# Side-chain mutations in a minibinder against a primase/polymerase domain protein

A surface that mixes hydrophobic side chains with basic residues and exposed backbone poses a chemical problem: a binder must cover the nonpolar groups without leaving the polar ones deprived of partners. Such a site occurs on the DNA primase/polymerase bifunctional N-terminal domain-containing protein from Pseudonocardiaceae, the target of the 66-residue minibinder examined here. All structures and binding outcomes below are computed, and none has been measured.

Target sequence: MSVDHDLGTKRPTSTPVDYRRTFGWPVHWRNGTLNFVIGAGIGAVAVPRARAEQVLENLARQGCRGPALSVPTKHGSVVIFLVEADILGSDAEFLPRDVRVLTAGTSIPMPGTHGPADLARWIVPPDPQQRWLPSLTAVLAAIRSAGRYR

Starting binder sequence: SGEEREEEEKIKLLSVEVTGENEEESLDEIEKLVIRAARRKGYNLARARRVYRRIIKFYKDQPFIN

Computed backbone of the complex, before any changes:
Amino acid sequence: MSVDHDLGTKRPTSTPVDYRRTFGWPVHWRNGTLNFVIGAGIGAVAVPRARAEQVLENLARQGCRGPALSVPTKHGSVVIFLVEADILGSDAEFLPRDVRVLTAGTSIPMPGTHGPADLARWIVPPDPQQRWLPSLTAVLAAIRSAGRYR
Amino acid sequence: SGEEREEEEKIKLLSVEVTGENEEESLDEIEKLVIRAARRKGYNLARARRVYRRIIKFYKDQPFIN
């Protein structure tokens, strides 16, 4: 039996998560990446990495923490907050222009169980023991409270 | 070959590490950092560029910001 004492393995690995079984999330493989297509009452709000720390602090203060993941983009990383959304997906007024409420049908790359090439990572991982998502309204309020910064 | 596959896995690990250390940079700027790191490790640079570009292809097309 080979020894598994790899203290200081060269890189962190994604935590294996069975998103469909544990949370009921519709995930699928696409181009070697595990993807979640938002919809069916689950939405997402994308915030540039630079704003995300203040948004996370506001959410914690309000008792509204939920899953948040970092995803690289061609313009730098964004943080995507998963939310419980209404069916019609109304946009809140007065959001910063670099914040986007993602439309139903958008694919979000999820940290997977299979590859070291999984560039998405959880900043706040989903909690199998607390599966509720914060409301879109609560997350938008946290973003507005942080929006006085650019 | 097995050696080429092994080097590709090392390049994948390197790419994940460099990307995570440079979250403020665009994926195109991170490519330069990955190639620089691959050179220091003695990896084939054309292979490193190809592997990195394959990894980021999905992410470059995502419209998460304006």
């Amino acid at each position: 039996m080979s020894v598994d004492h790899d203290l200081g393995t060269k890189r962190p690995t994604s935590t294996p998560v069975d998103y469909r079984r544990t949370f009921g999330w519709p995930v699928h493989w696409r181009n070697g990446t595990l993807n979640f297509v938002i919809g069916a009452g689950i939405g997402a709000v994308a915030v540039p990495r630079a704003r995300a720390e203040q948004v996370l602090e506001n959410l914690a203060r309000q008792g509204c923490r939920g899953p948040a993941l970092s995803v690289p983009t061609k313009h730098g990383s964004v943080v995507i907050f998963l939310v419980e959304a209404d069916i019609l997906g109304s946009d809140a007024e007065f959001l910063p222009r670099d914040v986007r409420v993602l439309t139903a049908g958008t694919s979000i790359p999820m940290p997977g169980t299979h590859g070291p090439a999984d560039l998405a990572r959880w900043i706040v991982p989903p909690d199998p023991q607390q599966r509720w998502l914060p409301s879109l309204t609560a997350v938008l309020a946290a973003i507005r409270s942080a929006g006085r910064y650019r | 070959s097995g050696e080429e596959r092994e080097e590709e896995e090392k390049i994948k690990l390197l790419s994940v590490e460099v990307t995570g250390e440079n979250e403020e940079e665009s994926l195109d700027e991170i490519e330069k950092l990955v190639i620089r790191a691959a050179r220091r490790k003695g990896y084939n640079l054309a292979r490193a560029r190809r592997v990195y570009r394959r990894i980021i292809k999905f992410y470059k097309d995502q419209p998460f910001i304006n």

Initially, the binder's first and third helices meet around target Leu119, its second helix lies against target Pro72 to Lys74, and its Glu23 pairs with target Arg49 and Arg121. Each mutant is made from, and compared with, the working design, meaning the best sequence so far. A mutation is carried forward only where stated.

## Thr19Ile

In the binder's first helix, Thr19 rests against target Pro72 and Leu119. Exchanging it for isoleucine leaves predicted binding about the same. Isoleucine touches the same residues, suggesting that either β-branched side chain fits and that the threonine hydroxyl contributes little.

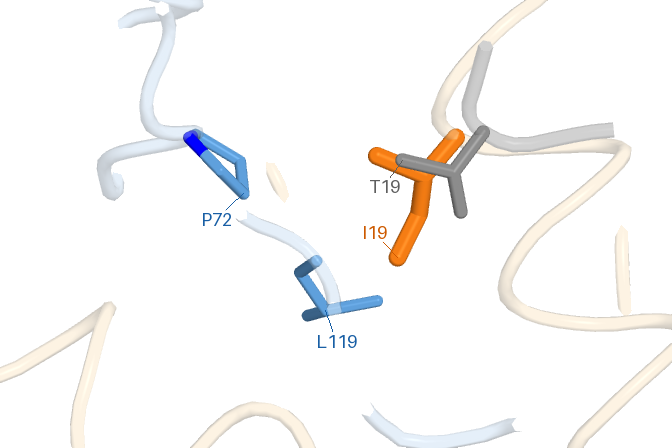
Thr19Ile, with the old side chain in gray, the new one in orange, and target Pro72 and Leu119 in blue. Dashes in these pictures mark polar contacts in a single prediction; the description keeps to bonds found in a majority of the models.

## Lys12Glu

This mutation reverses the charge of a first-helix residue that only grazes target Pro116. Predicted binding is essentially unchanged. Glutamate settles against that proline and binder Phe64 gains contact with target Thr106, but neither charge at position 12 forms a salt bridge, which may explain the indifference.

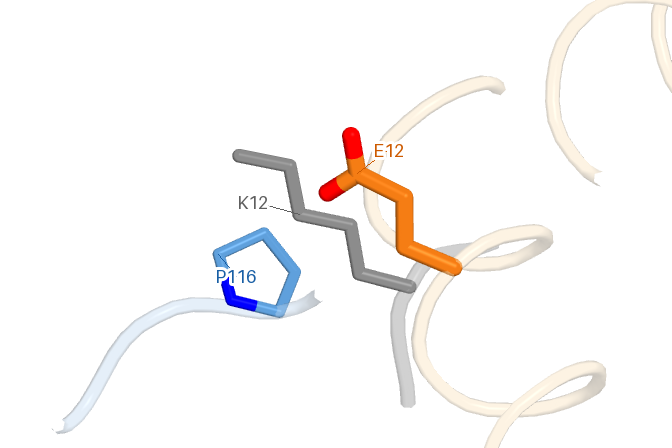
Lys12Glu beside target Pro116.

## Gly20His

Binder Gly20, also in the first helix, has no consistent contact with the target. With histidine in its place, predicted binding is much stronger, and the mutant becomes the working design.

The imidazole hydrogen-bonds to the backbone of target Asp118 and Leu119 and lies against Arg121. Elsewhere, target Thr73 gains a backbone-to-backbone hydrogen bond with binder Leu27 and a contact with binder Ile65. Histidine probably fills vacant space while supplying a partner for exposed backbone.

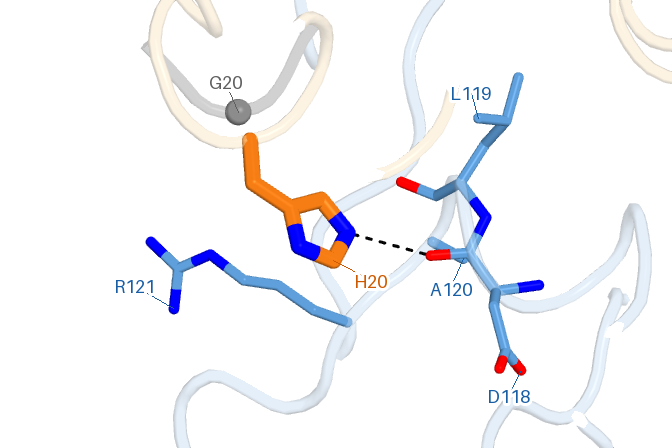
Gly20His with target Asp118, Leu119, Ala120 and Arg121.

## Pro63Asn

In the binder's C-terminal loop, Pro63 touches target Thr106 and hydrogen-bonds through its backbone to target Arg100. Asparagine here makes no appreciable difference to predicted binding. The Thr106 contact disappears while the hydrogen bond persists, so the proline ring seems dispensable in this setting.

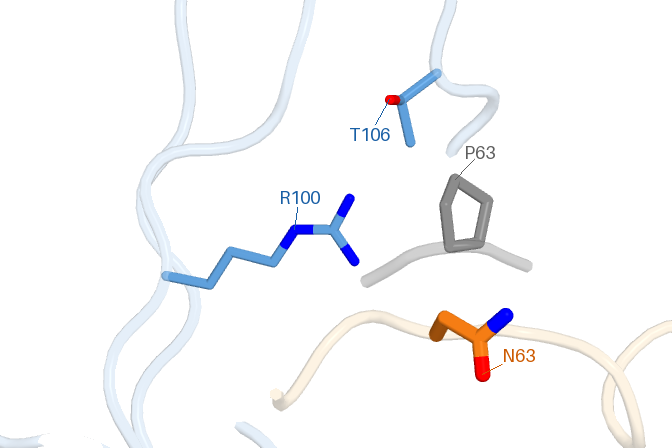
Pro63Asn near target Arg100 and Thr106.

## His20Arg

Arginine replaces the first-helix histidine that bonds to the backbone of target Asp118 and Leu119 and touches Arg121. The change is predicted to weaken binding greatly. Arginine still reaches target Arg121, but it brings like charges together and forfeits the hydrogen bonds, while binder Thr19 and Leu27 leave target Pro72. Merely filling the space left by glycine appears insufficient; charge and geometry probably matter too.

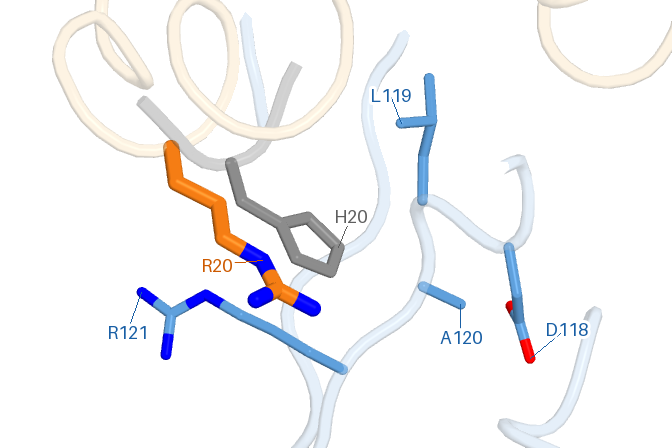
His20Arg alongside target Asp118 to Arg121.

## Tyr59Thr

From the third helix, binder Tyr59 contacts target Val71, Pro72, Pro109, Pro116 and Leu119, and hydrogen-bonds to the backbone of Pro116, Ala117 and Ala120. Predicted binding is far weaker with threonine. The new residue touches only target Pro72 and Thr73, and binder Leu27 loses its backbone bond. Although threonine retains a hydroxyl, it is presumably too short to cross the hydrophobic patch and deliver that group to the same partners.

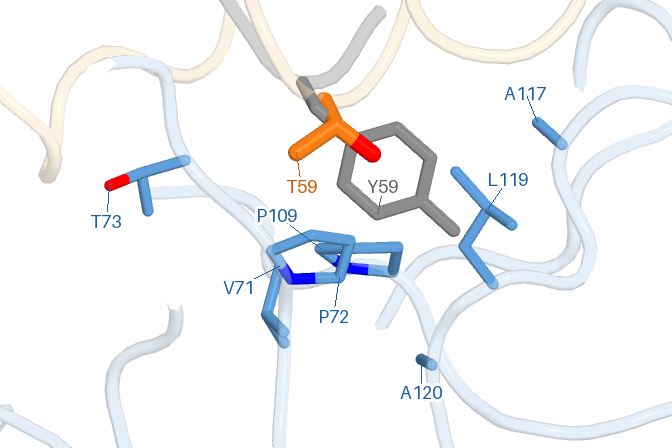
Tyr59Thr among target residues including Val71, Pro72, Pro109 and Leu119.

## Glu25Thr

Glu25 sits in the loop between the binder's first and second helices, in marginal contact with target Gly76. Substituting threonine is predicted to weaken binding. Threonine is equally peripheral, and contacts elsewhere are gained rather than lost, so they do not explain the result. An altered loop conformation or the loss of negative charge near a basic surface could contribute.

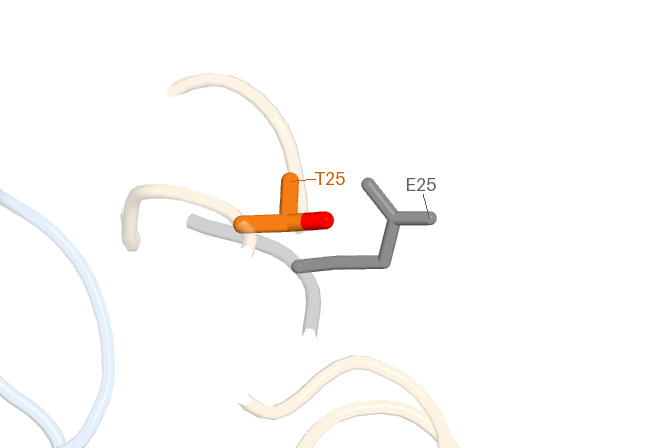
Glu25Thr, with no target residue near enough to be drawn.

## Glu24Tyr

The neighbouring Glu24, which brushes target Arg49 and Gly76, is changed to tyrosine. This mutant has much weaker predicted binding. Tyrosine reaches target Leu119 and hydrogen-bonds to Arg121, but binder His20 loses its hold on target Asp118 and Arg121. The ring apparently competes for the region that histidine occupies, so its new contacts may cost more than they return.

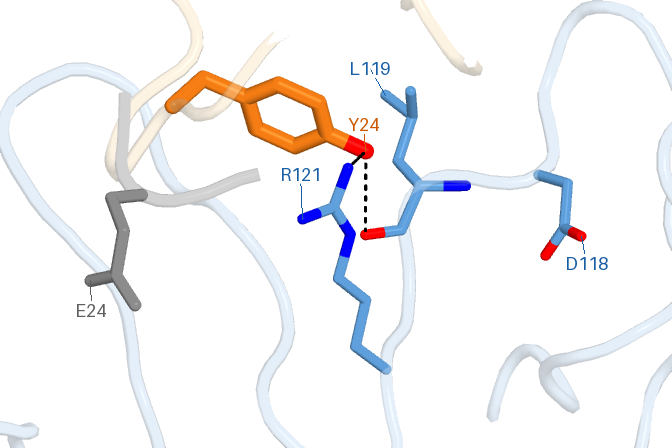
Glu24Tyr with target Asp118, Leu119 and Arg121, the old binder superimposed on the new pose.

## Val16Gln

Binder Val16, in the first helix, lies against target Asp118 and Leu119. When it becomes glutamine, predicted binding is weaker. Glutamine keeps the Leu119 contact and bonds to the backbone of Asp118, while binder His20 loses its own bond there and binder Leu27 its bond to target Thr73. The longer, polar side chain seems to displace existing interactions.

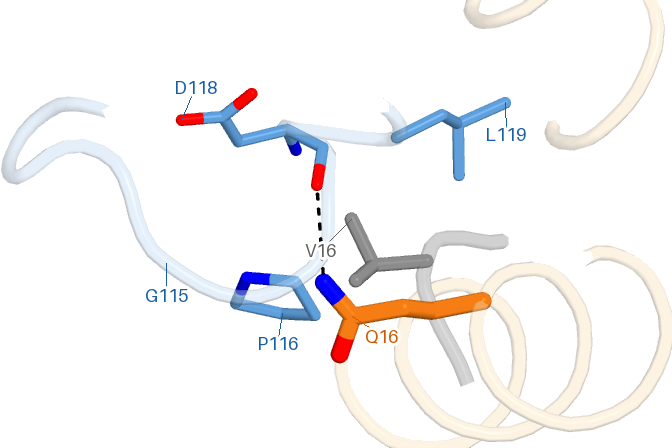
Val16Gln near target Gly115, Pro116, Asp118 and Leu119.

## Val16His

Histidine now replaces the same valine beside target Asp118 and Leu119. Predicted binding is far weaker. The binder cannot be placed reliably, so no new contacts can be assigned. Taken with the glutamine mutant, this suggests that position 16 suits a compact, nonpolar side chain.

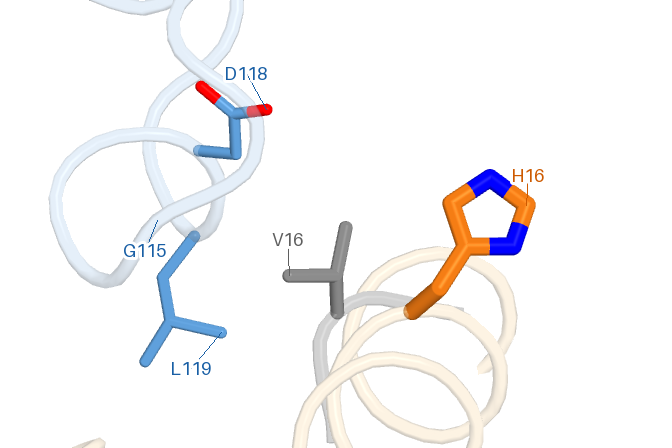
Val16His laid onto the earlier design's pose, with target Gly115, Asp118 and Leu119.

## Leu27Thr

At the start of the second helix, binder Leu27 covers target Pro72, Thr73 and Lys74, and its backbone bonds to that of Thr73. A threonine substitution is predicted to weaken binding sharply. Threonine engages only target Lys74, through packing and hydrogen bonds, and binder Phe58 parts from target Asn35. The new polar interactions probably cannot repay the loss of hydrophobic cover over the proline.

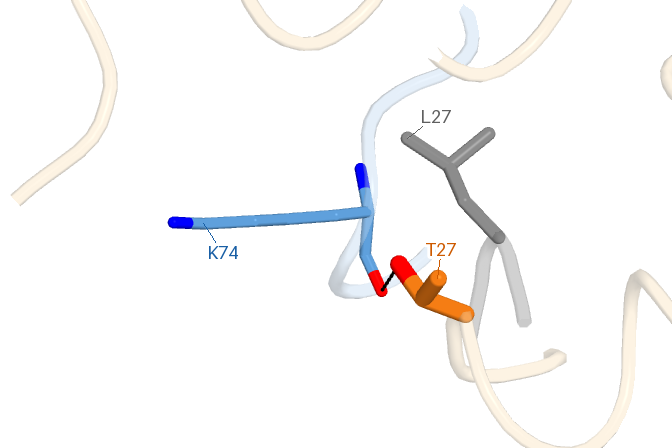
Leu27Thr with target Lys74, the old binder superimposed on the new pose.

## Ile55Gln

Glutamine replaces Ile55, a third-helix residue in contact with target Pro116 and Leu119. Predicted binding holds roughly steady. The new side chain only skims target Ala117 and Leu119, while binder Glu23 gains a hydrogen bond to target Ser70. Either the isoleucine packing matters little or that bond offsets its loss.

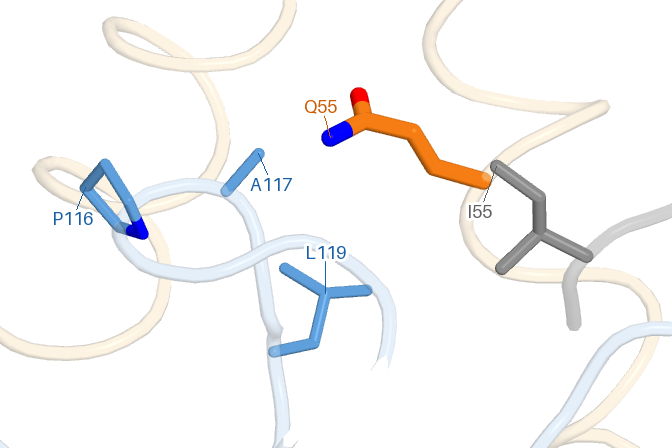
Ile55Gln beside target Pro116, Ala117 and Leu119.

## Phe58Gln

Further along the third helix, Phe58 spreads across target Thr33, Asn35 and Pro109. Mutation to glutamine gives weaker predicted binding. Glutamine touches and hydrogen-bonds to Thr33 alone, and binder Val16 and His20 both lose their interactions with target Asp118. The broad aromatic face may help seat the binder in a way that a flexible amide cannot.

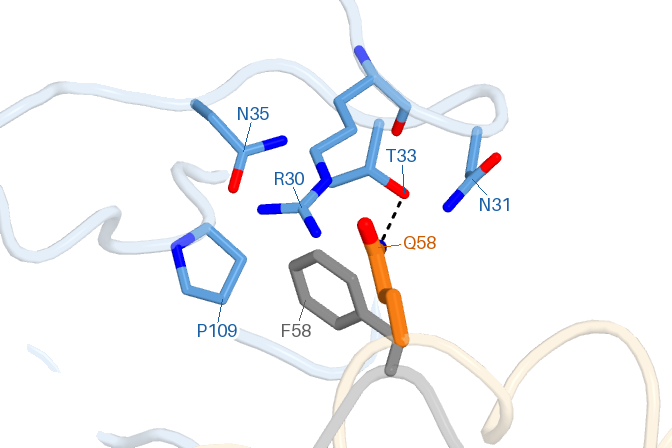
Phe58Gln with target Arg30, Asn31, Thr33, Asn35 and Pro109.

## Ser26Gln

Ser26, in the loop just before the binder's second helix, makes faint contact with target Thr73 to Gly76. Lengthening it to glutamine makes predicted binding much weaker. No dependable bound arrangement emerges. Crowding between the loops is a plausible cause, although there are no modelled contacts to confirm it.

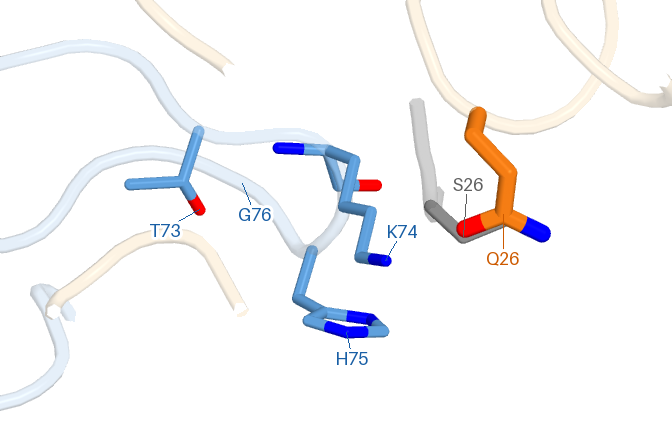
Ser26Gln facing target Thr73, Lys74, His75 and Gly76.

## Leu27Val

Binder Leu27, lying over target Pro72 to Lys74, is shortened to valine. Predicted binding is comparable to that of the working design. Valine preserves the Pro72 and Thr73 contacts and the backbone bond, while binder Ser26 takes up contact with target Lys74. Since valine and threonine have similar shapes, their different outcomes suggest that nonpolar character matters more here than length.

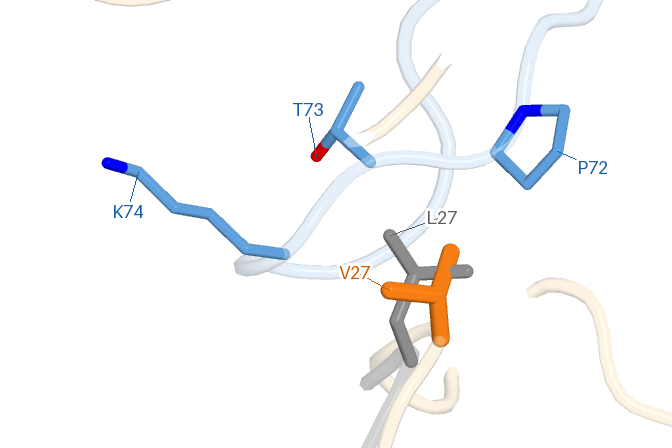
Leu27Val against target Pro72, Thr73 and Lys74.

## Ile65Leu

In the binder's C-terminal loop, Ile65 touches target Thr73 and Lys74. Its isomer leucine is predicted to strengthen binding, and the mutation joins Gly20His in the working design.

Leucine contacts target Val71 and Thr73, and binder Tyr59 gains a hydrogen bond to the backbone of target Leu119. Meanwhile, binder Pro63 loses its bond to target Arg100, and binder Phe64 leaves Val71. Moving the branch point outward probably lets the side chain fit better against the target strand.

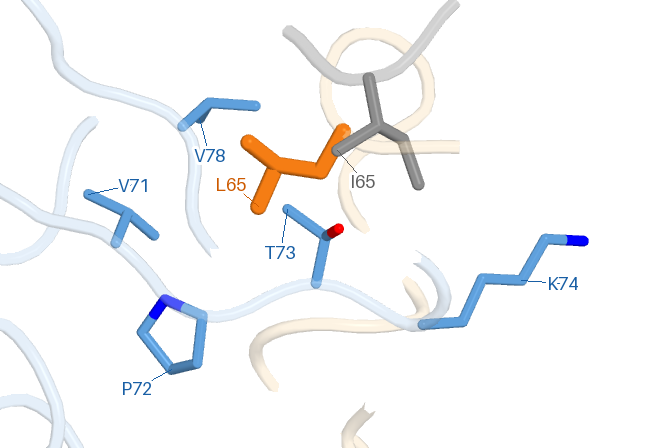
Ile65Leu with target Val71 to Lys74 and Val78.

## Phe64Tyr

The adjacent Phe64 nestles against target Ile80, Leu102 and Thr106, with its backbone bonded to Arg100. Tyrosine adds only a hydroxyl, yet predicted binding is far weaker. The resulting placement is too uncertain to interpret. The largely nonpolar surroundings of the original ring may offer the hydroxyl neither room nor a hydrogen-bonding partner.

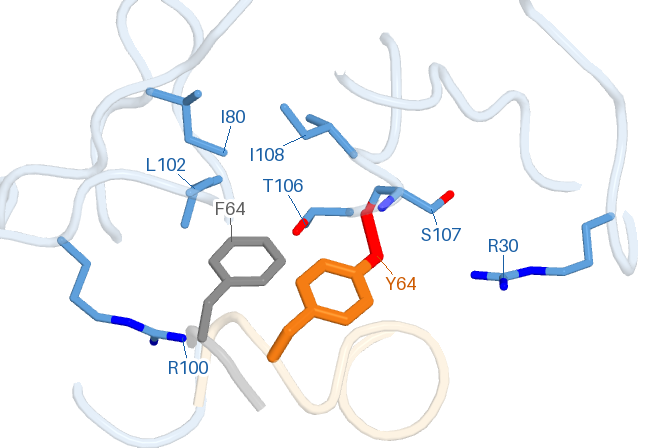
Phe64Tyr among target residues including Ile80, Arg100, Leu102 and Thr106.

## Pro63Asn alongside Leu65

Binder Pro63, now only in glancing contact with target Arg100, is again changed to asparagine. This time predicted binding is weaker. Asparagine likewise scarcely reaches Arg100, but binder Leu65 moves from target Val71 and Thr73 to Ala46, and binder Phe64 returns to Val71. Proline's rigidity may help hold leucine in place, a role apparently unnecessary when position 65 is isoleucine.

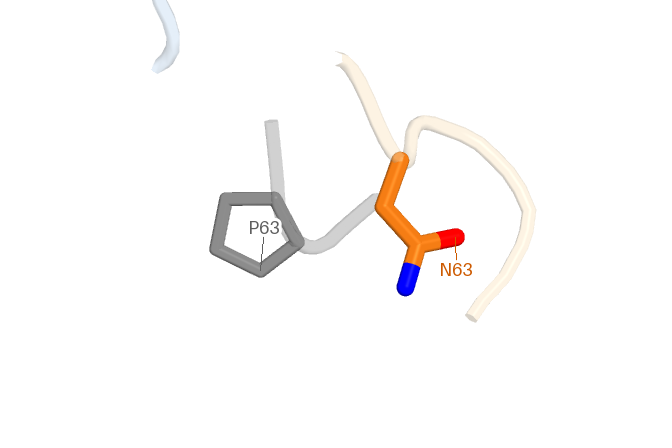
Pro63Asn, with no target residue within drawing range.

## The resulting design and the preferences of the site

The best design overall carries Gly20His and Ile65Leu, with a confidently modelled interface and much stronger predicted binding than the starting binder.

Final binder sequence: SGEEREEEEKIKLLSVEVTHENEEESLDEIEKLVIRAARRKGYNLARARRVYRRIIKFYKDQPFLN

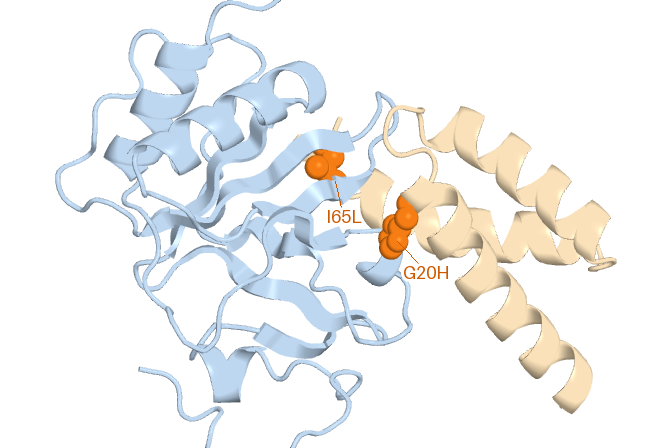
The final complex, with the target in pale blue, the binder in pale orange, and the Gly20His and Ile65Leu side chains as orange spheres.

The predictions favor a binder that combines hydrophobic cover with hydrogen bonds to the target's backbone. Binder Tyr59 supplies both, spanning the patch around target Pro72, Pro109 and Leu119, while binder His20 engages the backbone beside target Arg121. In the binder, phenylalanine is favored at positions 58 and 64, compact valine at 16, leucine or valine at 27, and leucine at 65 with proline at 63. Its loop between the first and second helices fares best with small Ser26 and acidic Glu24 and Glu25. Binder Glu23 forms salt bridges with target Arg49 and Arg121 and backbone bonds with Ser77, although no mutant tests its contribution.

Binder positions 12, 19 and 55 tolerate the substitutions tried. The predictions disfavor arginine at 20, bulkier residues at 16, 24 or 26, added polarity at 27, 58 or 64, and a short side chain at 59. A new hydrogen bond is unlikely to improve predicted binding when it disturbs the packing and backbone interactions already in place.